Designing a nanobody against a bacterial DUF4398 protein

The surface this nanobody covers is mostly helical, with methionine and leucine side chains set among polar and charged ones. It belongs to a bacterial DUF4398 domain-containing protein. All structures and binding outcomes here are computed, and none has been measured.

Target sequence: MDRLVALAVVAVSLGACGGMSREAARREVQQLTVLYQENRPKFVVQKQEMIQAKSCERATALRAAADELVKEAAMSPSKDDTLTLVQMELNQAAKECRAK

Starting nanobody: EVQLAESGGGLVEPGGSLRLSCAASGRTFSVDYMGWGRQAPGKQRELVATISNDGRRIYVDSVKGRFTISRDNAKNTVYLQMNSLKPEDTAVYYCNAFGFGESPDDPDSWGQGTQVTVSS

A model of the two together, with the target as the first chain:
């Protein structure tokens, strides 16, 4: 049931406006950060799928959201090293997607 | 555009040490992070270590305690001290530079890389 709900949310987001909202992008970056720490090979696969599928608007939105979250984390005493690594990975993905 | 030049690779026995250097030139005033990635044969490129312009160091778990990244901002140069090297560290090591707010259309600056080979 949770997998069907996740798929329906993704389908609605893609079909509604063709772009990703700022708040949805921020939530996805947080999920990707957990994935990076818990299962880096799966993170790498999802990154490559985004590049190969030419989901460049999504990659750009995720990069922008990661930039915001890193800035917010730098203003607190609790820095997030994994989030910073994810920011760098998403920056690469956005650039690689557009280079094609 | 940032130009990057890596050096310091070589062949070393397990347990040995190497120090990599990466000199950056060109438009460096907007660079927020410099770092190292590596790519072993048949594998995807992975991040290894990064350092911010104010000296914050971040390492992936597989190299923590063995590798040390450092930066000389006056020279725009980044170093990677690699100790206790293992055969699984064998890879081409690439330097990278990232700027906050850079255009997504700008290509990343990568050198040709420097080969590190750890074998007896």

Numbering runs sequentially along each chain, with no antibody scheme applied. Residues are the binder's unless marked as the target's. Each trial is compared with the parent sequence, the best design so far, and swaps carry forward only where stated.

1. Phe98 in CDR3 rests against target Asn91, and Glu102 grazes target Arg63. Gain, loss or no change from F98D/E102D? Prediction: No appreciable change, so the parent sequence stays. Asp98 hydrogen-bonds to target Asn91, and Asp102 still only grazes target Arg63. The new bond may roughly repay the lost ring contact.

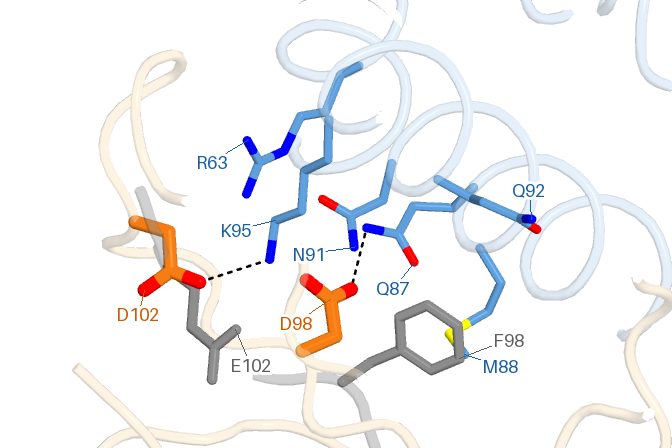
F98D/E102D near target Arg63, Asn91 and Lys95, with old side chains gray, new ones orange and target residues blue. Only one of the repeated predictions is pictured each time, with dashes for its possible hydrogen bonds; the text follows the consensus of the predictions, so the two can differ.

2. Arg56 in CDR2 lies against the like-charged target Lys79, Asn96 has no lasting contact, and Phe100 touches target Lys71. Briefly, what does R56Y/N96Q/F100W do to binding? Prediction: Impairs it. The variant cannot be placed reliably on the target, so no contacts explain the loss.

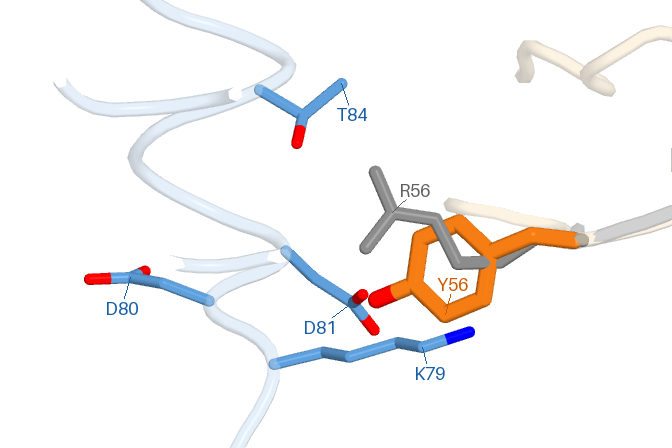
R56Y laid onto the parent's pose, near target Lys79, Asp81 and Thr84.

3. Phe98 meets target Asn91, while Gly99 has no steady partner. Does F98V/G99S weaken or strengthen the association? Prediction: Strengthens it, and both swaps are kept. Val98 sits against target Met88, the Ser99 backbone hydrogen-bonds to target Lys95, and Phe100 gains target Asn91. The loop may settle closer to the helix, though neither swap can be credited alone.

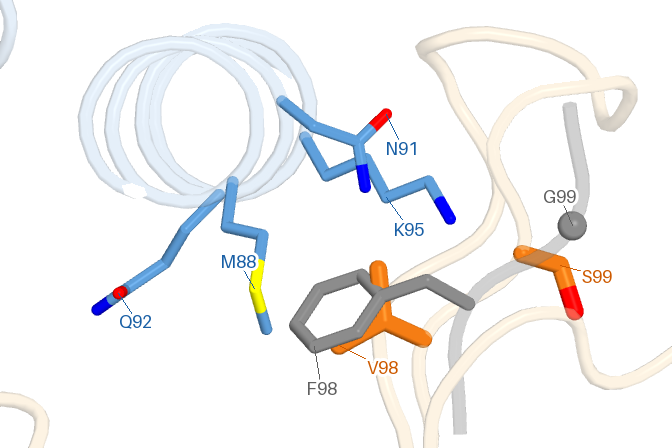
F98V/G99S beside target Met88, Asn91 and Lys95.

4. Arg56 now touches target Lys79, forms a salt bridge with target Asp81 and hydrogen-bonds to target Thr84. Phe100 covers target Gln87, Met88 and Asn91. Is R56K/F100Q favourable or unfavourable for binding? Prediction: Strongly unfavourable. No dependable binding position emerges. Lysine keeps the charge but lacks arginine's forked hydrogen-bonding group, and glutamine gives up a nonpolar surface; either could matter.

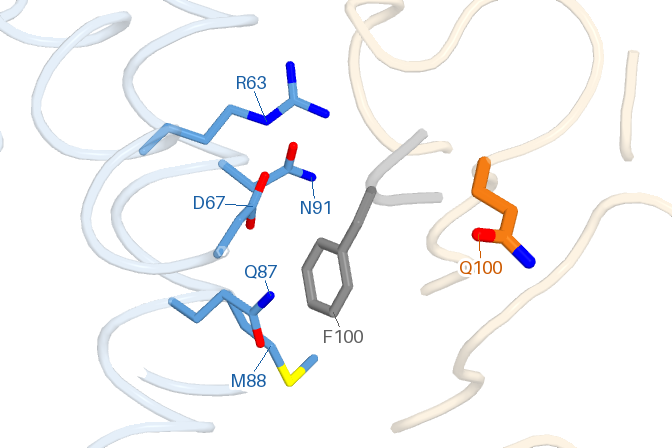
F100Q laid onto the parent's pose, near target Gln87, Met88 and Asn91.

5. Ile58 in CDR2 lies across target Asp81, Thr84 and Leu85, and Val98 touches target Met88. Gain, loss or no change from I58N/V98W? Prediction: A large loss. The binder's placement becomes uncertain. Asparagine may be too polar beside the target's leucine, or tryptophan too bulky beside its methionine.

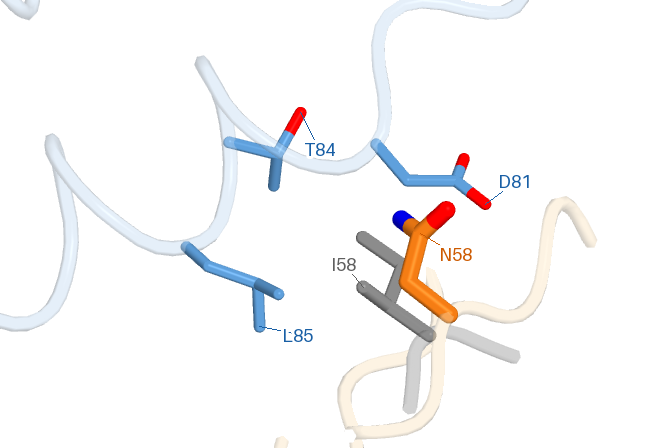
I58N beside target Asp81, Thr84 and Leu85.

6. Phe100 covers target Gln87, Met88 and Asn91, while Pro104 skims target Thr60, Arg63, Ala94, Lys95 and Arg98. What does F100Y/P104S do to binding? Prediction: Impairs it severely. No reliable complex is modelled. Burying tyrosine's hydroxyl or losing proline's stiffness in CDR3 could be the cost.

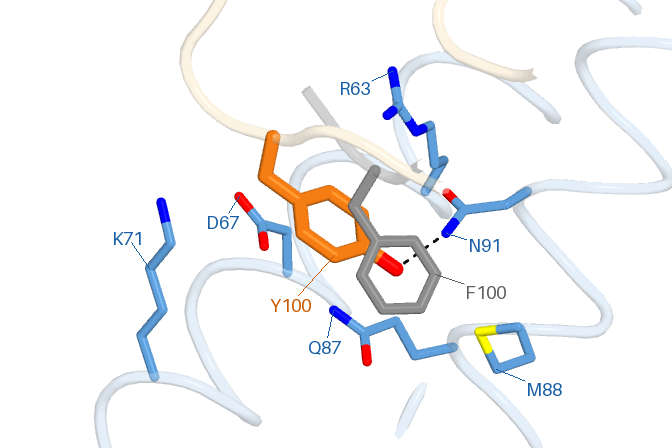
F100Y beside target Gln87, Met88 and Asn91.

7. Tyr33 in CDR1 touches target Thr84 and Met88, Thr50 in CDR2 touches target Met88, and Glu102 brushes target Arg63 and Lys95. Does Y33M/T50I/E102D weaken or strengthen the association? Prediction: Strengthens it, and all three swaps are kept. Met33 retains the tyrosine's partners, while Ile50 spans target Thr84, Leu85 and Met88. Asp102 forms salt bridges with target Arg63 and Lys95, plus a backbone hydrogen bond to that arginine. Leu47 gains target Leu85, and Asn96 and Trp110 reach target Gln92, although Ser99 and Asp108 lose their bonds to target Lys95. Broader nonpolar cover and better charge pairing may both contribute.

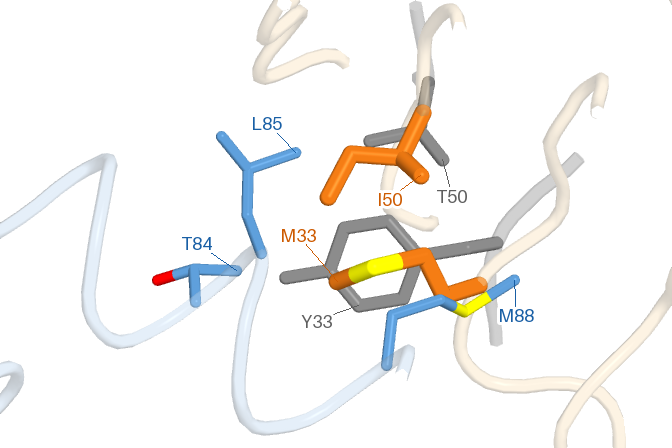
Y33M/T50I beside target Thr84, Leu85 and Met88.

8. Met33 contacts target Thr84 and Met88, Val98 target Met88 and Asn91, and Phe100 target Gln87 and Asn91. Is M33Y/V98Y/F100L favourable or unfavourable for binding? Prediction: Strongly unfavourable. The binder sits differently, with both tyrosines against target Met88 and the Leu100 backbone hydrogen-bonded to target Lys95. Two added rings around one methionine may force the shift.

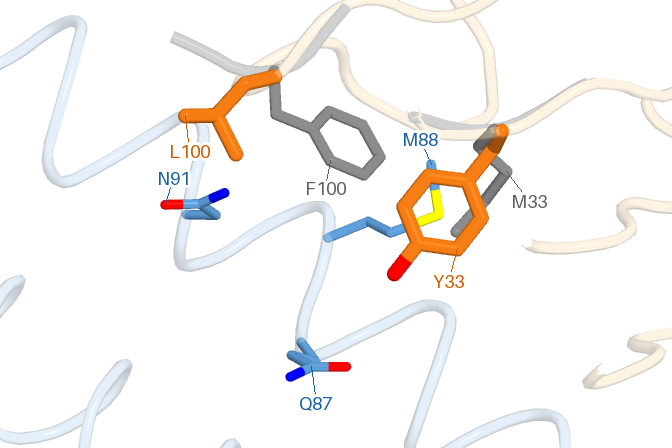
M33Y/F100L near target Gln87, Met88 and Asn91, with the old binder laid onto the new pose.

9. Ile50 spans target Thr84, Leu85 and Met88, and Asp102 pairs with target Arg63 and Lys95. Gain, loss or no change from I50T/D102Y? Prediction: A large loss. The variant finds no convincing position, plausibly because nonpolar surface and a well-placed negative charge disappear together.

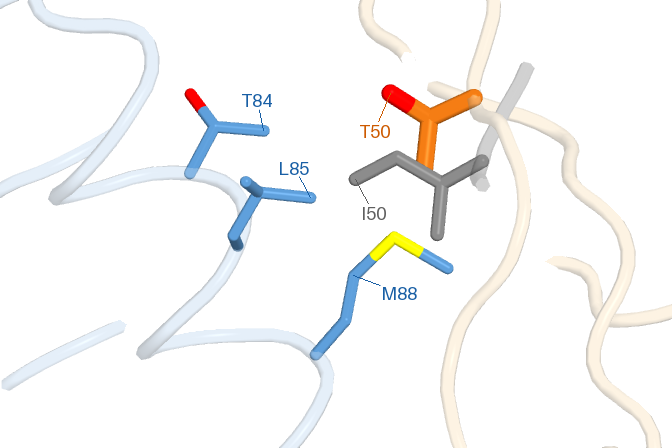
I50T beside target Thr84, Leu85 and Met88.

10. Tyr59 in CDR2 just reaches target Leu85, and Phe100 rests on target Gln87 and Asn91. What does Y59A/F100L do to binding? Prediction: Improves it, and both swaps are kept. Ala59 still grazes target Leu85, Leu100 only brushes target Arg63, Asp67, Gln87 and Asn91, and Met33 loses target Thr84. These lighter contacts do not explain the gain.

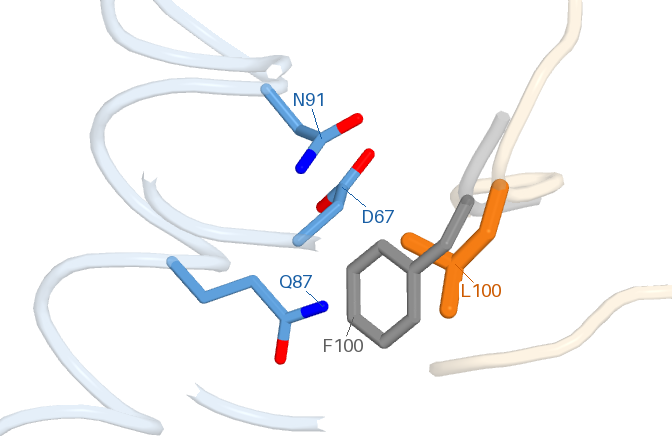
F100L beside target Asp67, Gln87 and Asn91.

11. Met33 now touches target Gln87 and Met88, and Ile50 covers target Thr84, Leu85 and Met88. Does M33Y/I50T weaken or strengthen the association? Prediction: Weakens it greatly. Tyr33 meets target Thr84 and Met88, but Thr50 keeps only target Met88. Leu47 loses target Leu85, and Asn96 loses target Gln92. New bonds from Asp61 to target Gln37, and from Ser99 and Asp108 to target Lys95, apparently cannot offset the thinner packing.

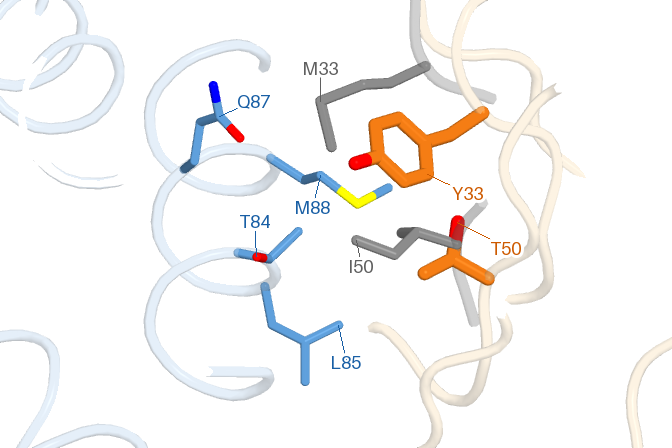
M33Y/I50T beside target Thr84, Leu85, Gln87 and Met88.

12. Met33 and Ile50 share target Met88, and Asp108 in CDR3 leans on target Lys95. Is M33Y/I50T/D108N favourable or unfavourable for binding? Prediction: Strongly unfavourable. Tyr33 and Thr50 repeat their trial 11 contacts, and Asn108 touches target Gln92 and Lys95. Ser99 and Leu100 gain contacts, but Val60 loses target Leu85 and Ser62 its hydrogen bond to target Arg40. The swaps shared with trial 11 are the likely cause, and removing the charge at 108 does not rescue them.

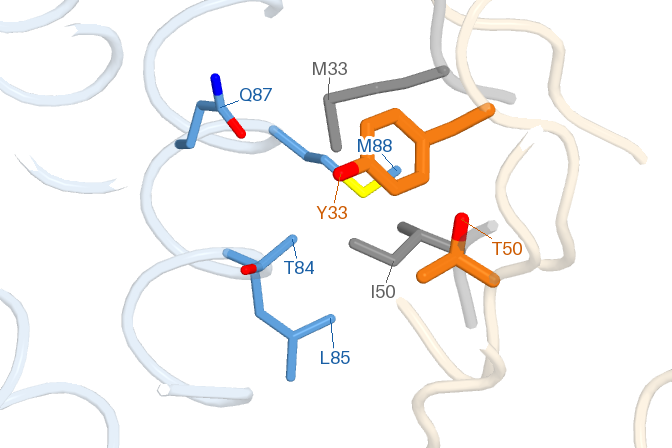
M33Y/I50T near target Thr84, Leu85, Gln87 and Met88.

13. Ile58 covers target Asp81, Thr84 and Leu85. Asn96 touches target Met88 and hydrogen-bonds to target Gln92, while Val98 meets target Met88 and Asn91. Gain, loss or no change from I58V/N96Q/V98I? Prediction: A large loss. The complex cannot be modelled with confidence. Each swap adds or removes only one carbon, which suggests that exact size matters at one or more of these sites.

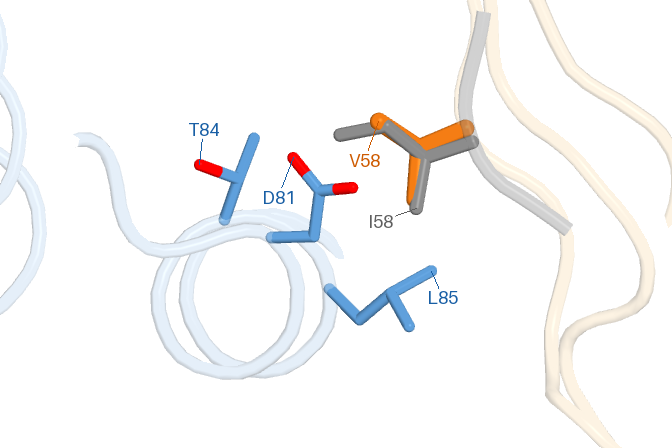
I58V laid onto the parent's pose, near target Asp81, Thr84 and Leu85.

14. Val98 sits against target Met88 and Asn91, and Asp102 bridges target Arg63 and Lys95. What does V98P/D102G do to binding? Prediction: Impairs it severely. Pro98 keeps only target Met88, and Gly102 keeps the backbone bond to target Arg63 but neither salt bridge. Met33 also loses target Met88, and Val60 target Leu85. The missing charge is a likely cause, and proline may distort the loop.

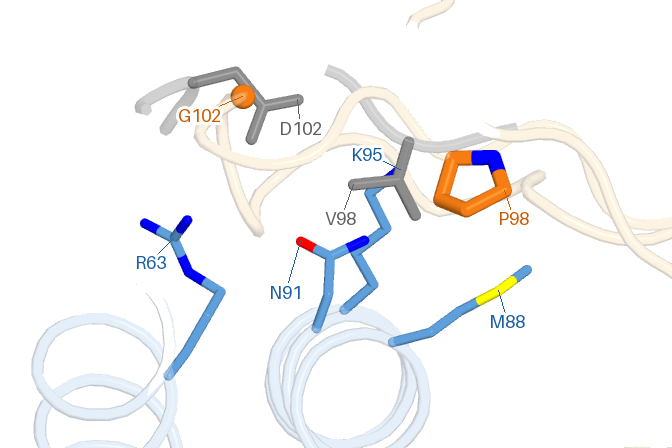
V98P/D102G beside target Arg63, Met88, Asn91 and Lys95.

15. Arg56 bonds with target Asp81 and Thr84. Asp102 pairs with target Arg63 and Lys95, which Ser103 brushes. Does R56T/D102E/S103T weaken or strengthen the association? Prediction: Weakens it greatly. Thr56 merely grazes target Lys79, Glu102 and Thr103 hold no lasting contact, and Pro104 loses target Arg98. Losing salt bridges in two loops probably explains this, even though glutamate keeps the negative charge.

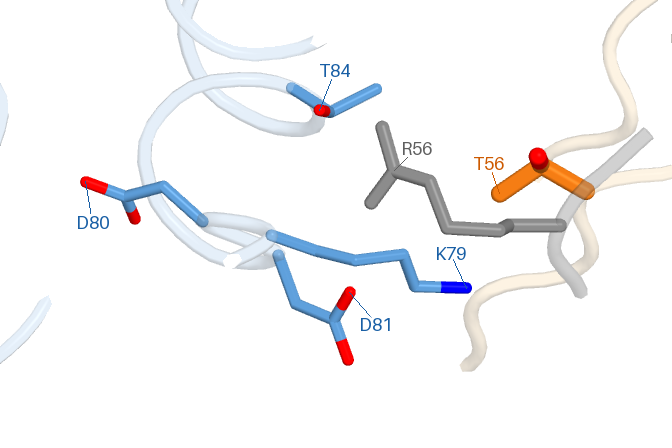
R56T beside target Lys79, Asp81 and Thr84.

16. Ile50 covers target Thr84, Leu85 and Met88, and Arg56 bonds with target Asp81 and Thr84. Is I50S/R56L favourable or unfavourable for binding? Prediction: Strongly unfavourable. No trustworthy placement results. Serine is probably too small and polar for this patch, and leucine cannot supply arginine's polar bonds.

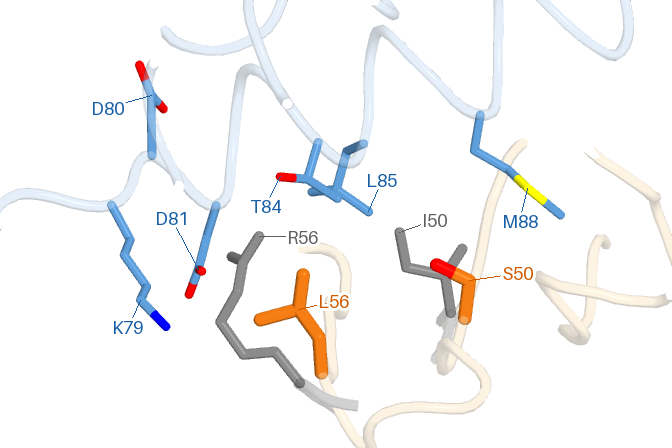
I50S/R56L laid onto the parent's pose, near target Asp81, Thr84, Leu85 and Met88.

17. Asp102 bridges target Arg63 and Lys95, with Ser103 lightly touching both. Gain, loss or no change from D102G/S103R? Prediction: A large loss. Neither new residue holds a steady contact, and Asn96 loses its packing against target Gln92. Removing an acid and adding a base probably makes the loop repel this positive patch.

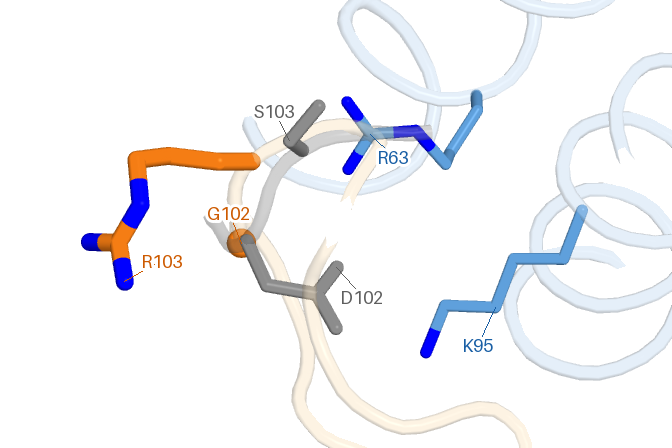
D102G/S103R beside target Arg63 and Lys95.

18. Ile50 lies over target Thr84, Leu85 and Met88, and Asp102 pairs with target Arg63 and Lys95. What does I50T/D102E do to binding? Prediction: Impairs it severely. With these two starting residues restored, the binder's position is unresolved. Threonine offers less nonpolar surface, and the longer glutamate may misplace its charge.

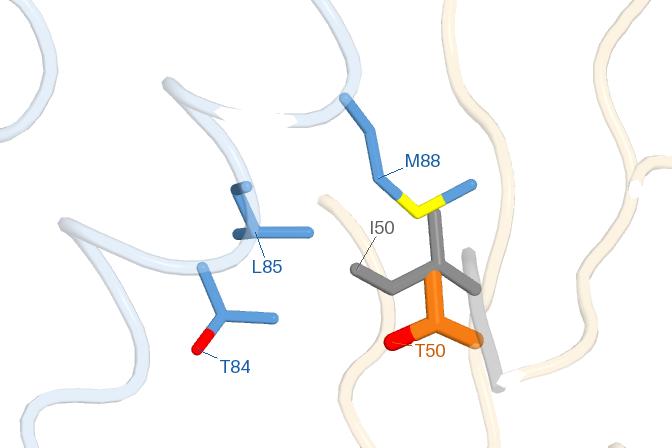
I50T near target Thr84, Leu85 and Met88.

19. Ile50 spans target Thr84, Leu85 and Met88, while Ala59 just reaches target Leu85. Does I50V/A59T weaken or strengthen the association? Prediction: Weakens it greatly. Val50 no longer reaches target Thr84, Thr59 has no steady partner, and Ser62 loses its bond to target Arg40. Isoleucine's extra carbon may matter, though A59T could share the blame.

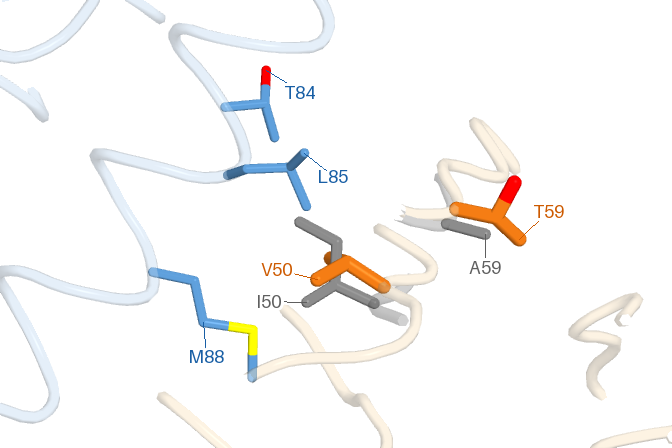
I50V/A59T beside target Thr84, Leu85 and Met88.

The best design is the one from trial 10, which carries Y33M/T50I/Y59A/F98V/G99S/F100L/E102D. It is predicted to bind far better than the starting nanobody, and its interface is modelled with confidence.

Final sequence: EVQLAESGGGLVEPGGSLRLSCAASGRTFSVDMMGWGRQAPGKQRELVAIISNDGRRIAVDSVKGRFTISRDNAKNTVYLQMNSLKPEDTAVYYCNAVSLGDSPDDPDSWGQGTQVTVSS

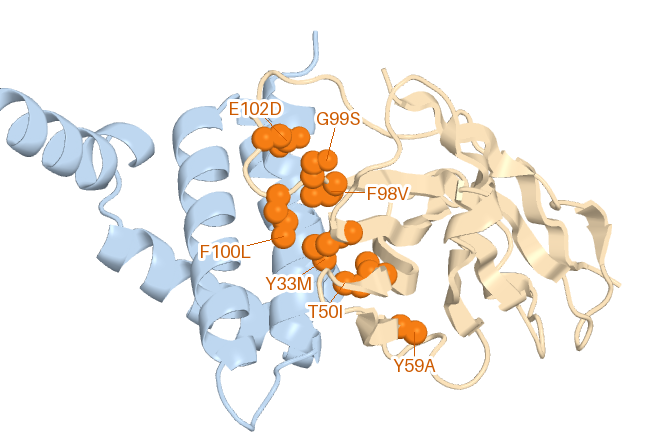
The whole final complex, with the target pale blue, the binder pale orange and side chains that differ from the start as orange spheres.

The predictions favour nonaromatic, nonpolar side chains around target Thr84, Leu85 and Met88. Met33, Leu47, Ile50, Ile58 and Val98 supply them. The Met33 and Ile50 pair has the most direct support, since reverting just those two causes a large predicted loss.

Around that centre, the predictions favour matched charges: Arg56 for target Asp81, framework Glu46 for target Arg40, and the short acid Asp102 for target Arg63 and Lys95. Asp102 seems to need the right surroundings, as it forms no salt bridges in trial 1. Asn96 adds a hydrogen bond to target Gln92, and Pro104 rests against target Thr60 and Arg98.

The predictions disfavour variants with a smaller or polar residue at 50, a replacement for Arg56, tyrosine or tryptophan in place of Val98, glutamine or a larger ring in place of the starting phenylalanine at 100, or no acid at 102. Even conservative swaps deserve caution. Because every trial combines swaps, each of these single-position preferences remains an inference.